# Helix and strand: a minibinder against a Uma2 family endonuclease

One isoleucine does double duty at this site: its backbone pairs with a strand of the binder, while its side chain meets the binder's helix. It belongs to our target, a Uma2 family endonuclease from Cyanophyceae.

Here is the target sequence: MSSDIASNFLIYLGFLLRDTDFRLYNRDLRVWISEYQCGTYTDLMVVKGEPEFNCVRNDEILNPMLIVEVLSPSTEAYDRGDKFRKYRSIASFCEYLLVSQTEPYIEQYHNAGW

And here is our starting minibinder, 75 residues long: NKEDRKLFAFFLKILMVLFEILFPSFDDDDDDDKGFLDVEEEDGVRRIRLFASSKKEARRVMEELEEIQRELASQ

Predicted complex (target, then binder):
Amino acid sequence: MSSDIASNFLIYLGFLLRDTDFRLYNRDLRVWISEYQCGTYTDLMVVKGEPEFNCVRNDEILNPMLIVEVLSPSTEAYDRGDKFRKYRSIASFCEYLLVSQTEPYIEQYHNAGW
Amino acid sequence: NKEDRKLFAFFLKILMVLFEILFPSFDDDDDDDKGFLDVEEEDGVRRIRLFASSKKEARRVMEELEEIQRELASQ
Repeated sequence: MSSDIASNFLIYLGFLLRDTDFRLYNRDLRVWISEYQCGTYTDLMVVKGEPEFNCVRNDEILNPMLIVEVLSPSTEAYDRGDKFRKYRSIASFCEYLLVSQTEPYIEQYHNAGW
Repeated sequence: NKEDRKLFAFFLKILMVLFEILFPSFDDDDDDDKGFLDVEEEDGVRRIRLFASSKKEARRVMEELEEIQRELASQ
């Protein structure tokens, strides 16, 4: 039921972006947040153009522009708080989607000048 | 800047399509039928929150979102 929502998001977003210069990545890769010197996993990330990798690791992306997190009770406060704050330090980052697992609810945050 | 507004409009259109697909309506006759669209801007961040518990309300919320998109694109 609720887990199908996140899976459907991955499938349909990938389909909508298939003929664009946006590249979609799932949880197999990490986002490296240089200002905080930490790596973190996302449910989905989108890069415009060529991905940039952390030269120490080939499994960490430096330049996400869109990040999608699927909310769970245990992570919701972190996703809305510290995690979002850290992502905002990434120069390429401009869109953040929080998708509920339990109800038909989405939050979208757009960089209007942060 | 103009590129950021184009990207925002693009992702907003994607969001409109995905919302209906991600959360299919169950029943148009439900007495608890609810929907809301909220737009807030603070500290250079624009937040859009979307909720709809039925297909009828999802369509209404999406119509409101389209209107907001047109207003933002005209600015």

Every structure and effect here comes from computed predictions, not measurements. Each round mutates the best binder so far, which we call the reference.

## The paired strand and its neighbours

Round 1 tries L15F+R49H. The binder's L15, on the helix, touches target I106 and Q108, while its R49, on the strand, lies against target Y105 and E107. The predicted grip loosens. F15 keeps only target I106, and H49 only target E107. Either loss could be responsible.

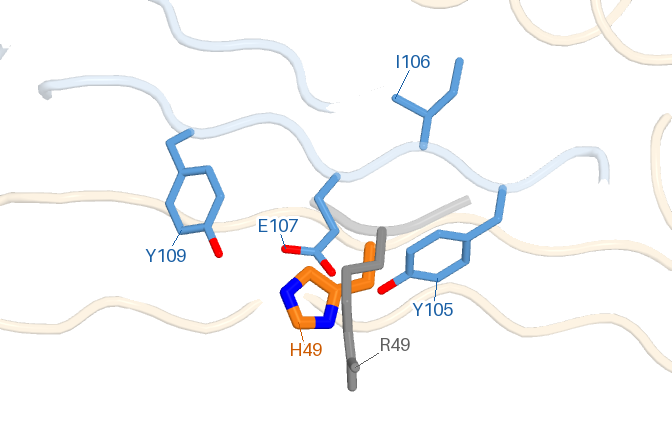
R49H is shown near target Y105, I106, E107 and Y109, with the old side chain gray, the new one orange and target residues blue. Dashes in these pictures mark polar contacts in a single prediction; only those that persist from model to model count as bonds in the text.

Round 2 is L12K+L50V. The binder's L12 grazes target Q108, and its L50 shares a backbone hydrogen bond with target I106. By the model's reckoning, this variant binds about as well as the reference. K12 finds no lasting partner and V50 keeps the bond, so probably little of value is lost.

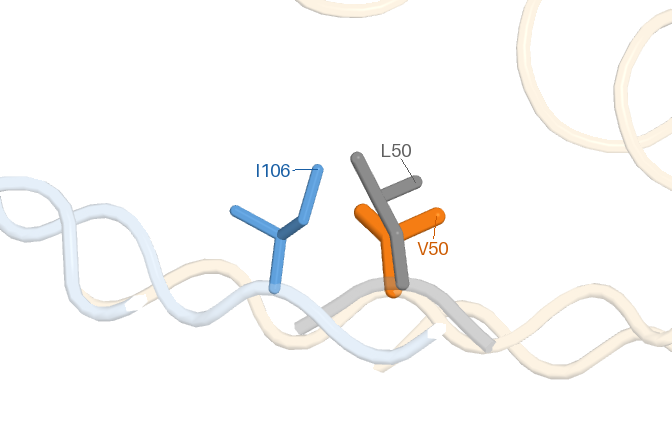
L50V is shown beside target I106.

Round 3, F51L, replaces a ring on the strand that rests on target E103, P104 and Y105. The computed binding call is essentially no change. Leucine gives up P104 but still reaches the other two, which apparently suffices.

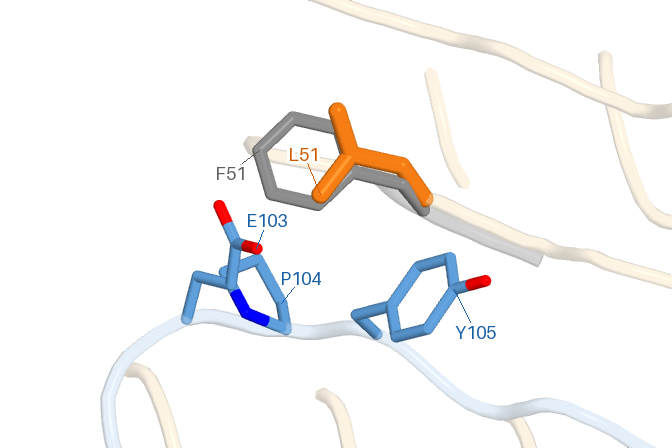
F51L appears with target E103, P104 and Y105.

Round 4, F36Y, moves to the binder's other strand, where phenylalanine touches target Y105. The modelled bond with the target is about as strong as in the reference. Tyrosine keeps that contact, and its hydroxyl seems to add nothing.

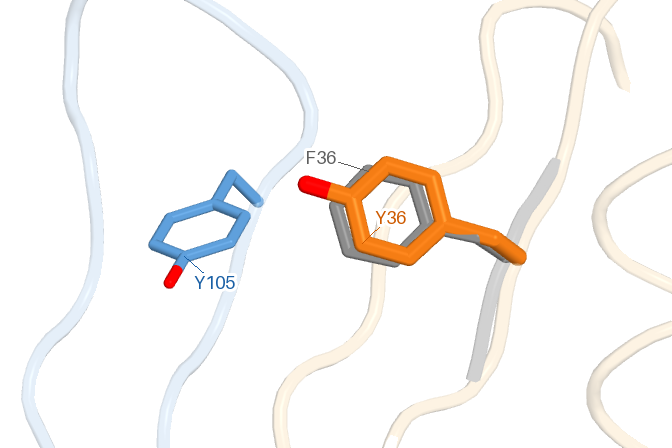
F36Y is drawn next to target Y105.

Round 5 alters the binder by I48L, where the backbone pairs with target Q108. The predicted grip stays much as it was. Leucine preserves the pairing and also leans on Q108, though contacts lost along the helix may offset that.

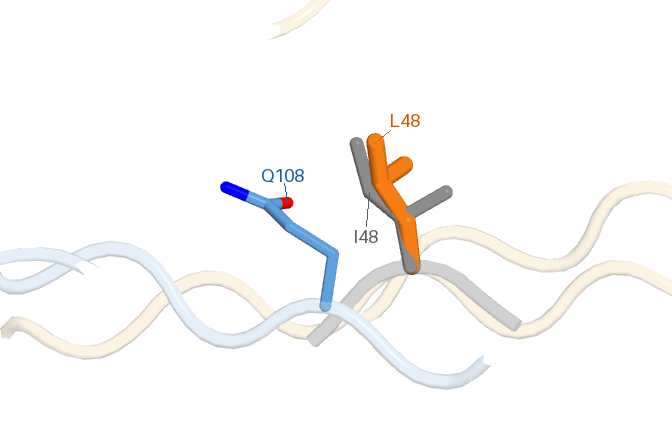
I48L is shown with target Q108.

Round 6 is L7V+I48P. The binder's L7 sits against target F22 and M65, and its I48 makes the pairing we just saw. The model makes this a far weaker binder than the reference and cannot place it reliably. Proline lacks the amide hydrogen used in strand pairing, so it is the likelier culprit, although L7V is never tested alone.

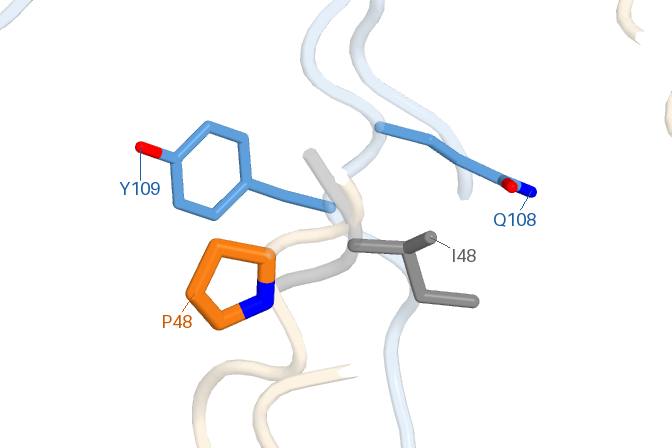
I48P appears near target Q108 and Y109.

Round 7, A52W, enlarges a strand residue whose backbone bonds to target P104. The predicted call is no real change. Tryptophan keeps the bond and spreads over target P104, Y105 and I106, so extra contact need not mean extra predicted affinity.

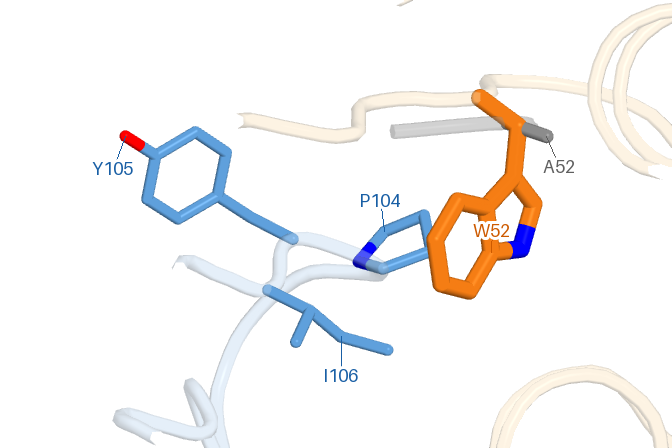
A52W is drawn with target P104, Y105 and I106.

## The helix's hydrophobic face

Round 8 combines V17P+A52N. The binder's V17 touches target L16, and its A52 pairs with target P104. The modelled bond is weaker than in the reference. The placement is too uncertain to read contacts from. A proline in mid-helix plausibly disturbs the fold, but we cannot clear the asparagine.

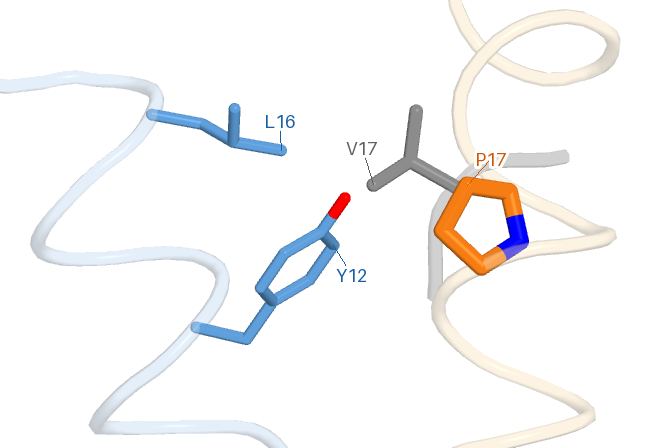
V17P is shown near target Y12 and L16.

Round 9 applies F10Y to a helix residue lying against target L17 and F22. The expected grip is about the same. Tyrosine hydrogen-bonds to the backbone of target L16 and keeps L17 but leaves F22, perhaps an even trade.

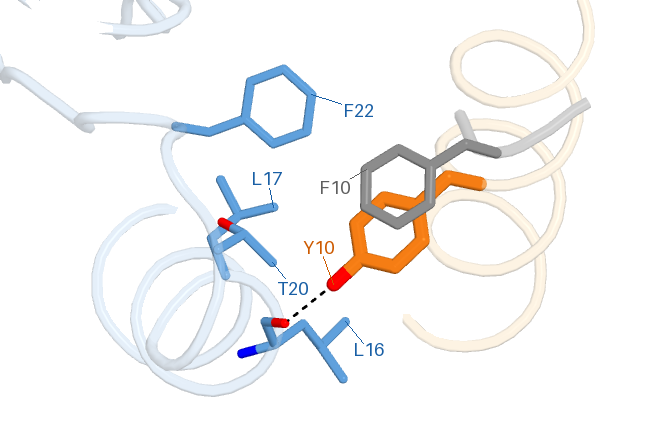
F10Y appears among target L16, L17, T20 and F22.

Round 10 is L22V+R49S. The binder's L22 touches target N8 and F9, and its R49 touches target Y105 and E107. By the model's reckoning, this is a stronger binder, and it becomes the reference. V22 now meets target I5 and F9, while S49 stays on target Y105, which histidine had lost. Smaller side chains may seat the binder better, though this round cannot divide the credit.

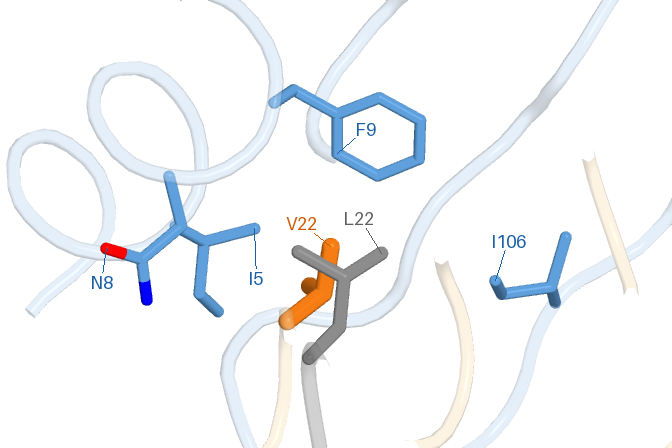
L22V is drawn with target I5, N8, F9 and I106.

Round 11, F10L, returns to the ring lying on target L17 and F22. The computed binding call is a gain, so we carry this mutation forward too. Leucine keeps both partners and adds target L66. Nearby, the binder's E3 and K6 form salt bridges with target K48 and D21, respectively. A branched aliphatic side chain probably fits this hydrophobic patch better than either aromatic ring.

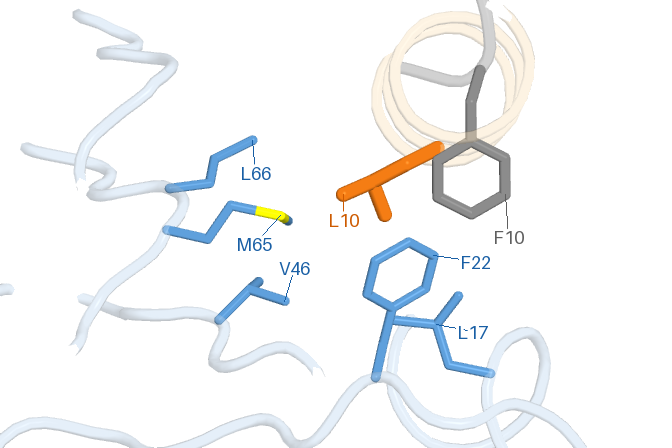
F10L is shown among target L17, F22, V46, M65 and L66.

Round 12 is V17L. In the current reference, this valine nestles among target F9, Y12 and L13. The variant's predicted bond with the target is far weaker. Leucine retains Y12 and L13 but loses F9, and the binder's F11 and I14 slip off target I106 and L97, respectively. The longer side chain may push the helix out of position.

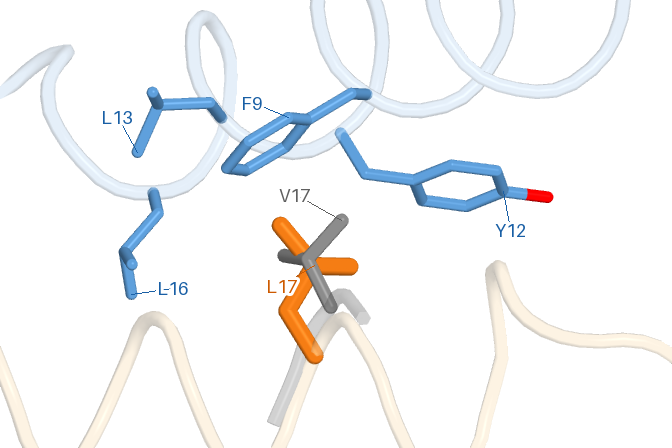
V17L appears with target F9, Y12, L13 and L16.

## The helix ends, the loop and the strand

Round 13 alters the binder by I21L, where isoleucine touches target N8 and Y12. The modelled grip loosens. Leucine holds only Y12, which suggests that branching close to the backbone suits this spot.

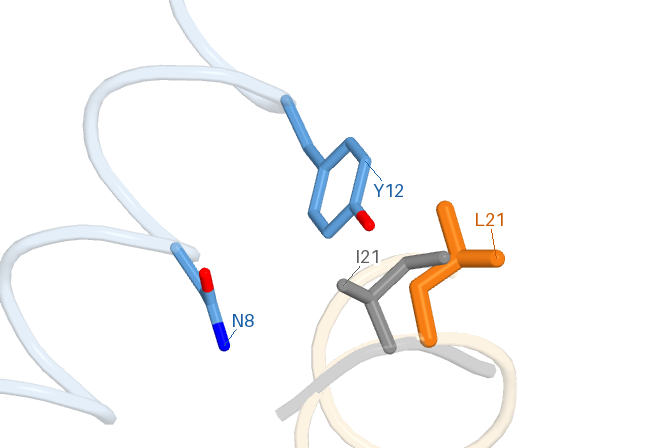
I21L is drawn beside target N8 and Y12.

Round 14 tries I21L+S25Q, pairing the same mutation beside target N8 and Y12 with one at a loop serine that has no regular partner. The model rates it a weaker binder than the reference. L21 again loses target N8, and Q25 settles on nothing, so I21L probably accounts for the result.

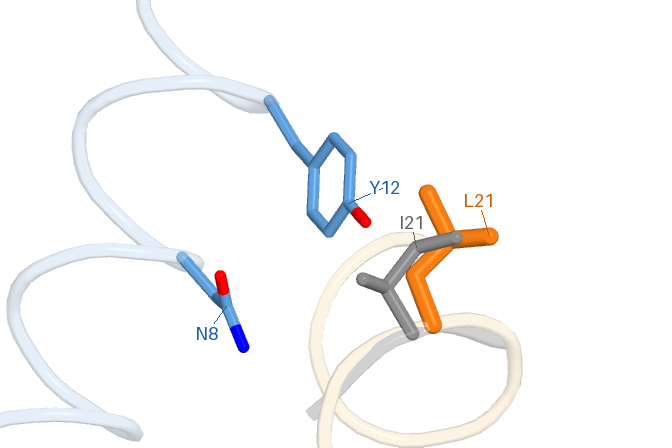
I21L, from this pair of mutations, is shown with target N8 and Y12.

Round 15 is S25Q+L50M. The binder's S25 is unengaged, while its L50 meets target I106 through both backbone and side chain. The predicted call is about level. Q25 now hydrogen-bonds to target N8, and M50 preserves both contacts with I106. The new bond may merely replace one with water.

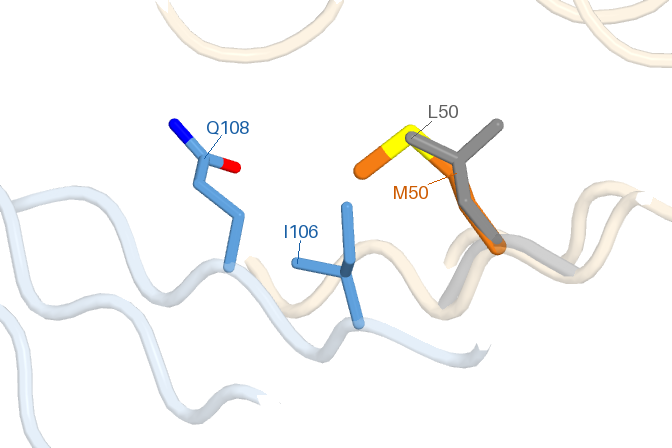
L50M appears next to target I106 and Q108.

Round 16 combines I21L+V22L. The binder's I21 touches target N8 and Y12, and its V22 touches target I5. The computed bond is far weaker than in the reference. L21 loses target N8, L22 touches target I5 and F9, and the salt bridge to target D21 disappears. The drop exceeds that for I21L alone, suggesting that valine fits position 22 better, at least beside L21.

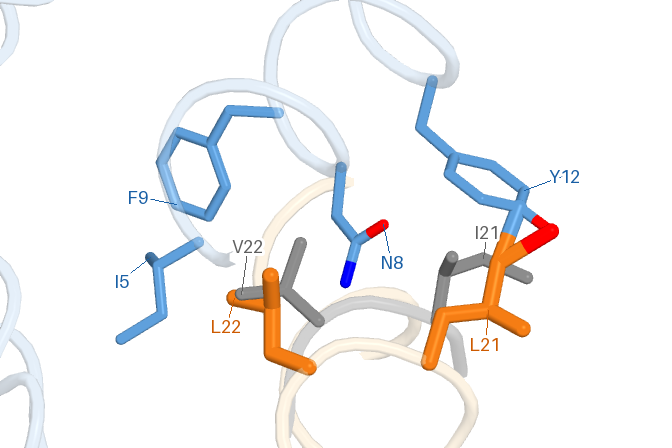
I21L+V22L is drawn with target I5, N8, F9 and Y12.

Round 17, D4K, reverses a charge at the start of the helix, where aspartate has no consistent target contact. The predicted grip slackens. K4 only brushes target W114, and the binder's E3 loses its salt bridge to target K48. The effect may be indirect, since a positive charge generally suits a helix's first turn less well.

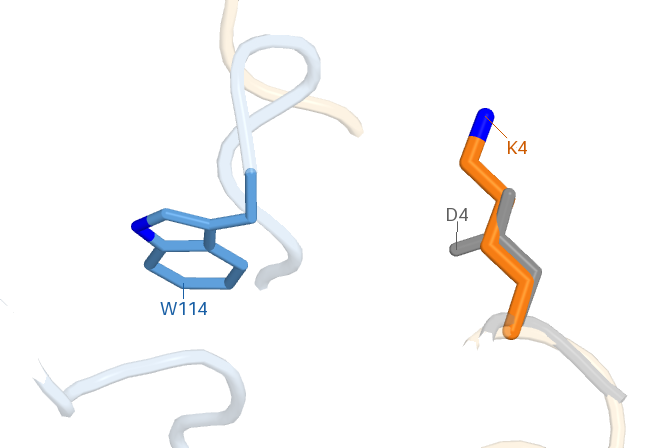
D4K is shown near target W114.

Round 18, L50I, revisits the strand leucine that pairs with and rests on target I106. By the model's reckoning, it binds about as well as the reference. Isoleucine keeps both interactions. With valine and methionine also tolerated, the backbone probably matters more here than exact side-chain shape.

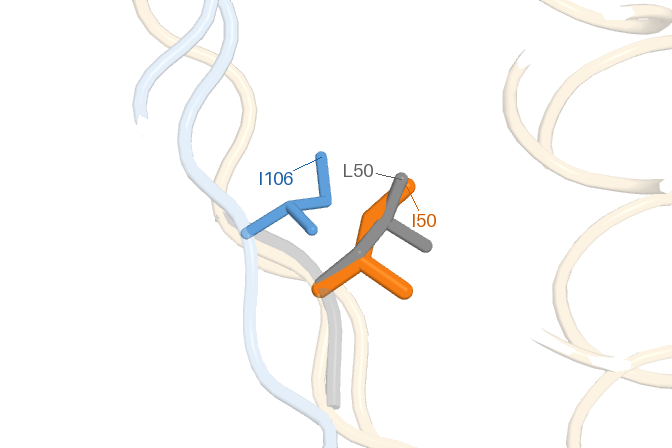
L50I appears beside target I106.

## The whole interface

The best design carries F10L+L22V+R49S. It is predicted to bind far better than the start, and its interface is modelled with confidence.

Here is its sequence: NKEDRKLFALFLKILMVLFEIVFPSFDDDDDDDKGFLDVEEEDGVRRISLFASSKKEARRVMEELEEIQRELASQ

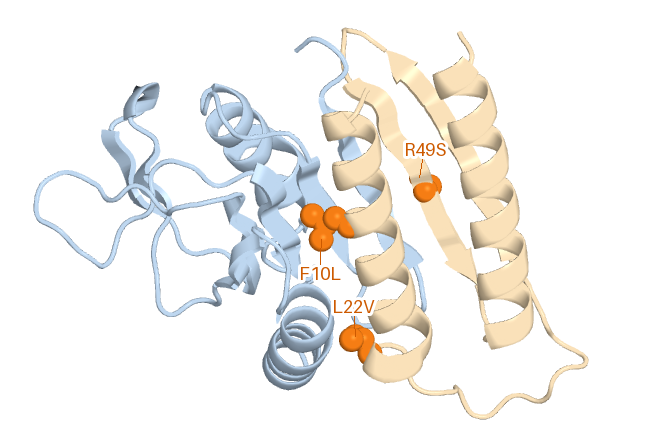
The final complex shows the target in pale blue and the binder in pale orange, with the side chains of F10L+L22V+R49S as orange spheres.

So what does this target want? The predictions favor a strand whose backbone, at binder positions 46, 48, 50 and 52, pairs with target H110, Q108, I106 and P104. Hydrophobic swaps along it change little. At binder position 49, the best design has a serine that hydrogen-bonds to target Y105, though its contribution is never isolated.

The helix is choosier. The binder's F11, I14 and L18 supply a hydrophobic core, and around them the predictions favor leucine at 10, valine at 17, isoleucine at 21 and probably valine at 22. At the rim, the binder's E3 and K6 complement the target's charges.

The predictions argue against leucine at 17 or 21, lysine at 4 and, most likely, proline within the helix or paired strand. On this target's hydrophobic face, they reward matching shape over adding bulk.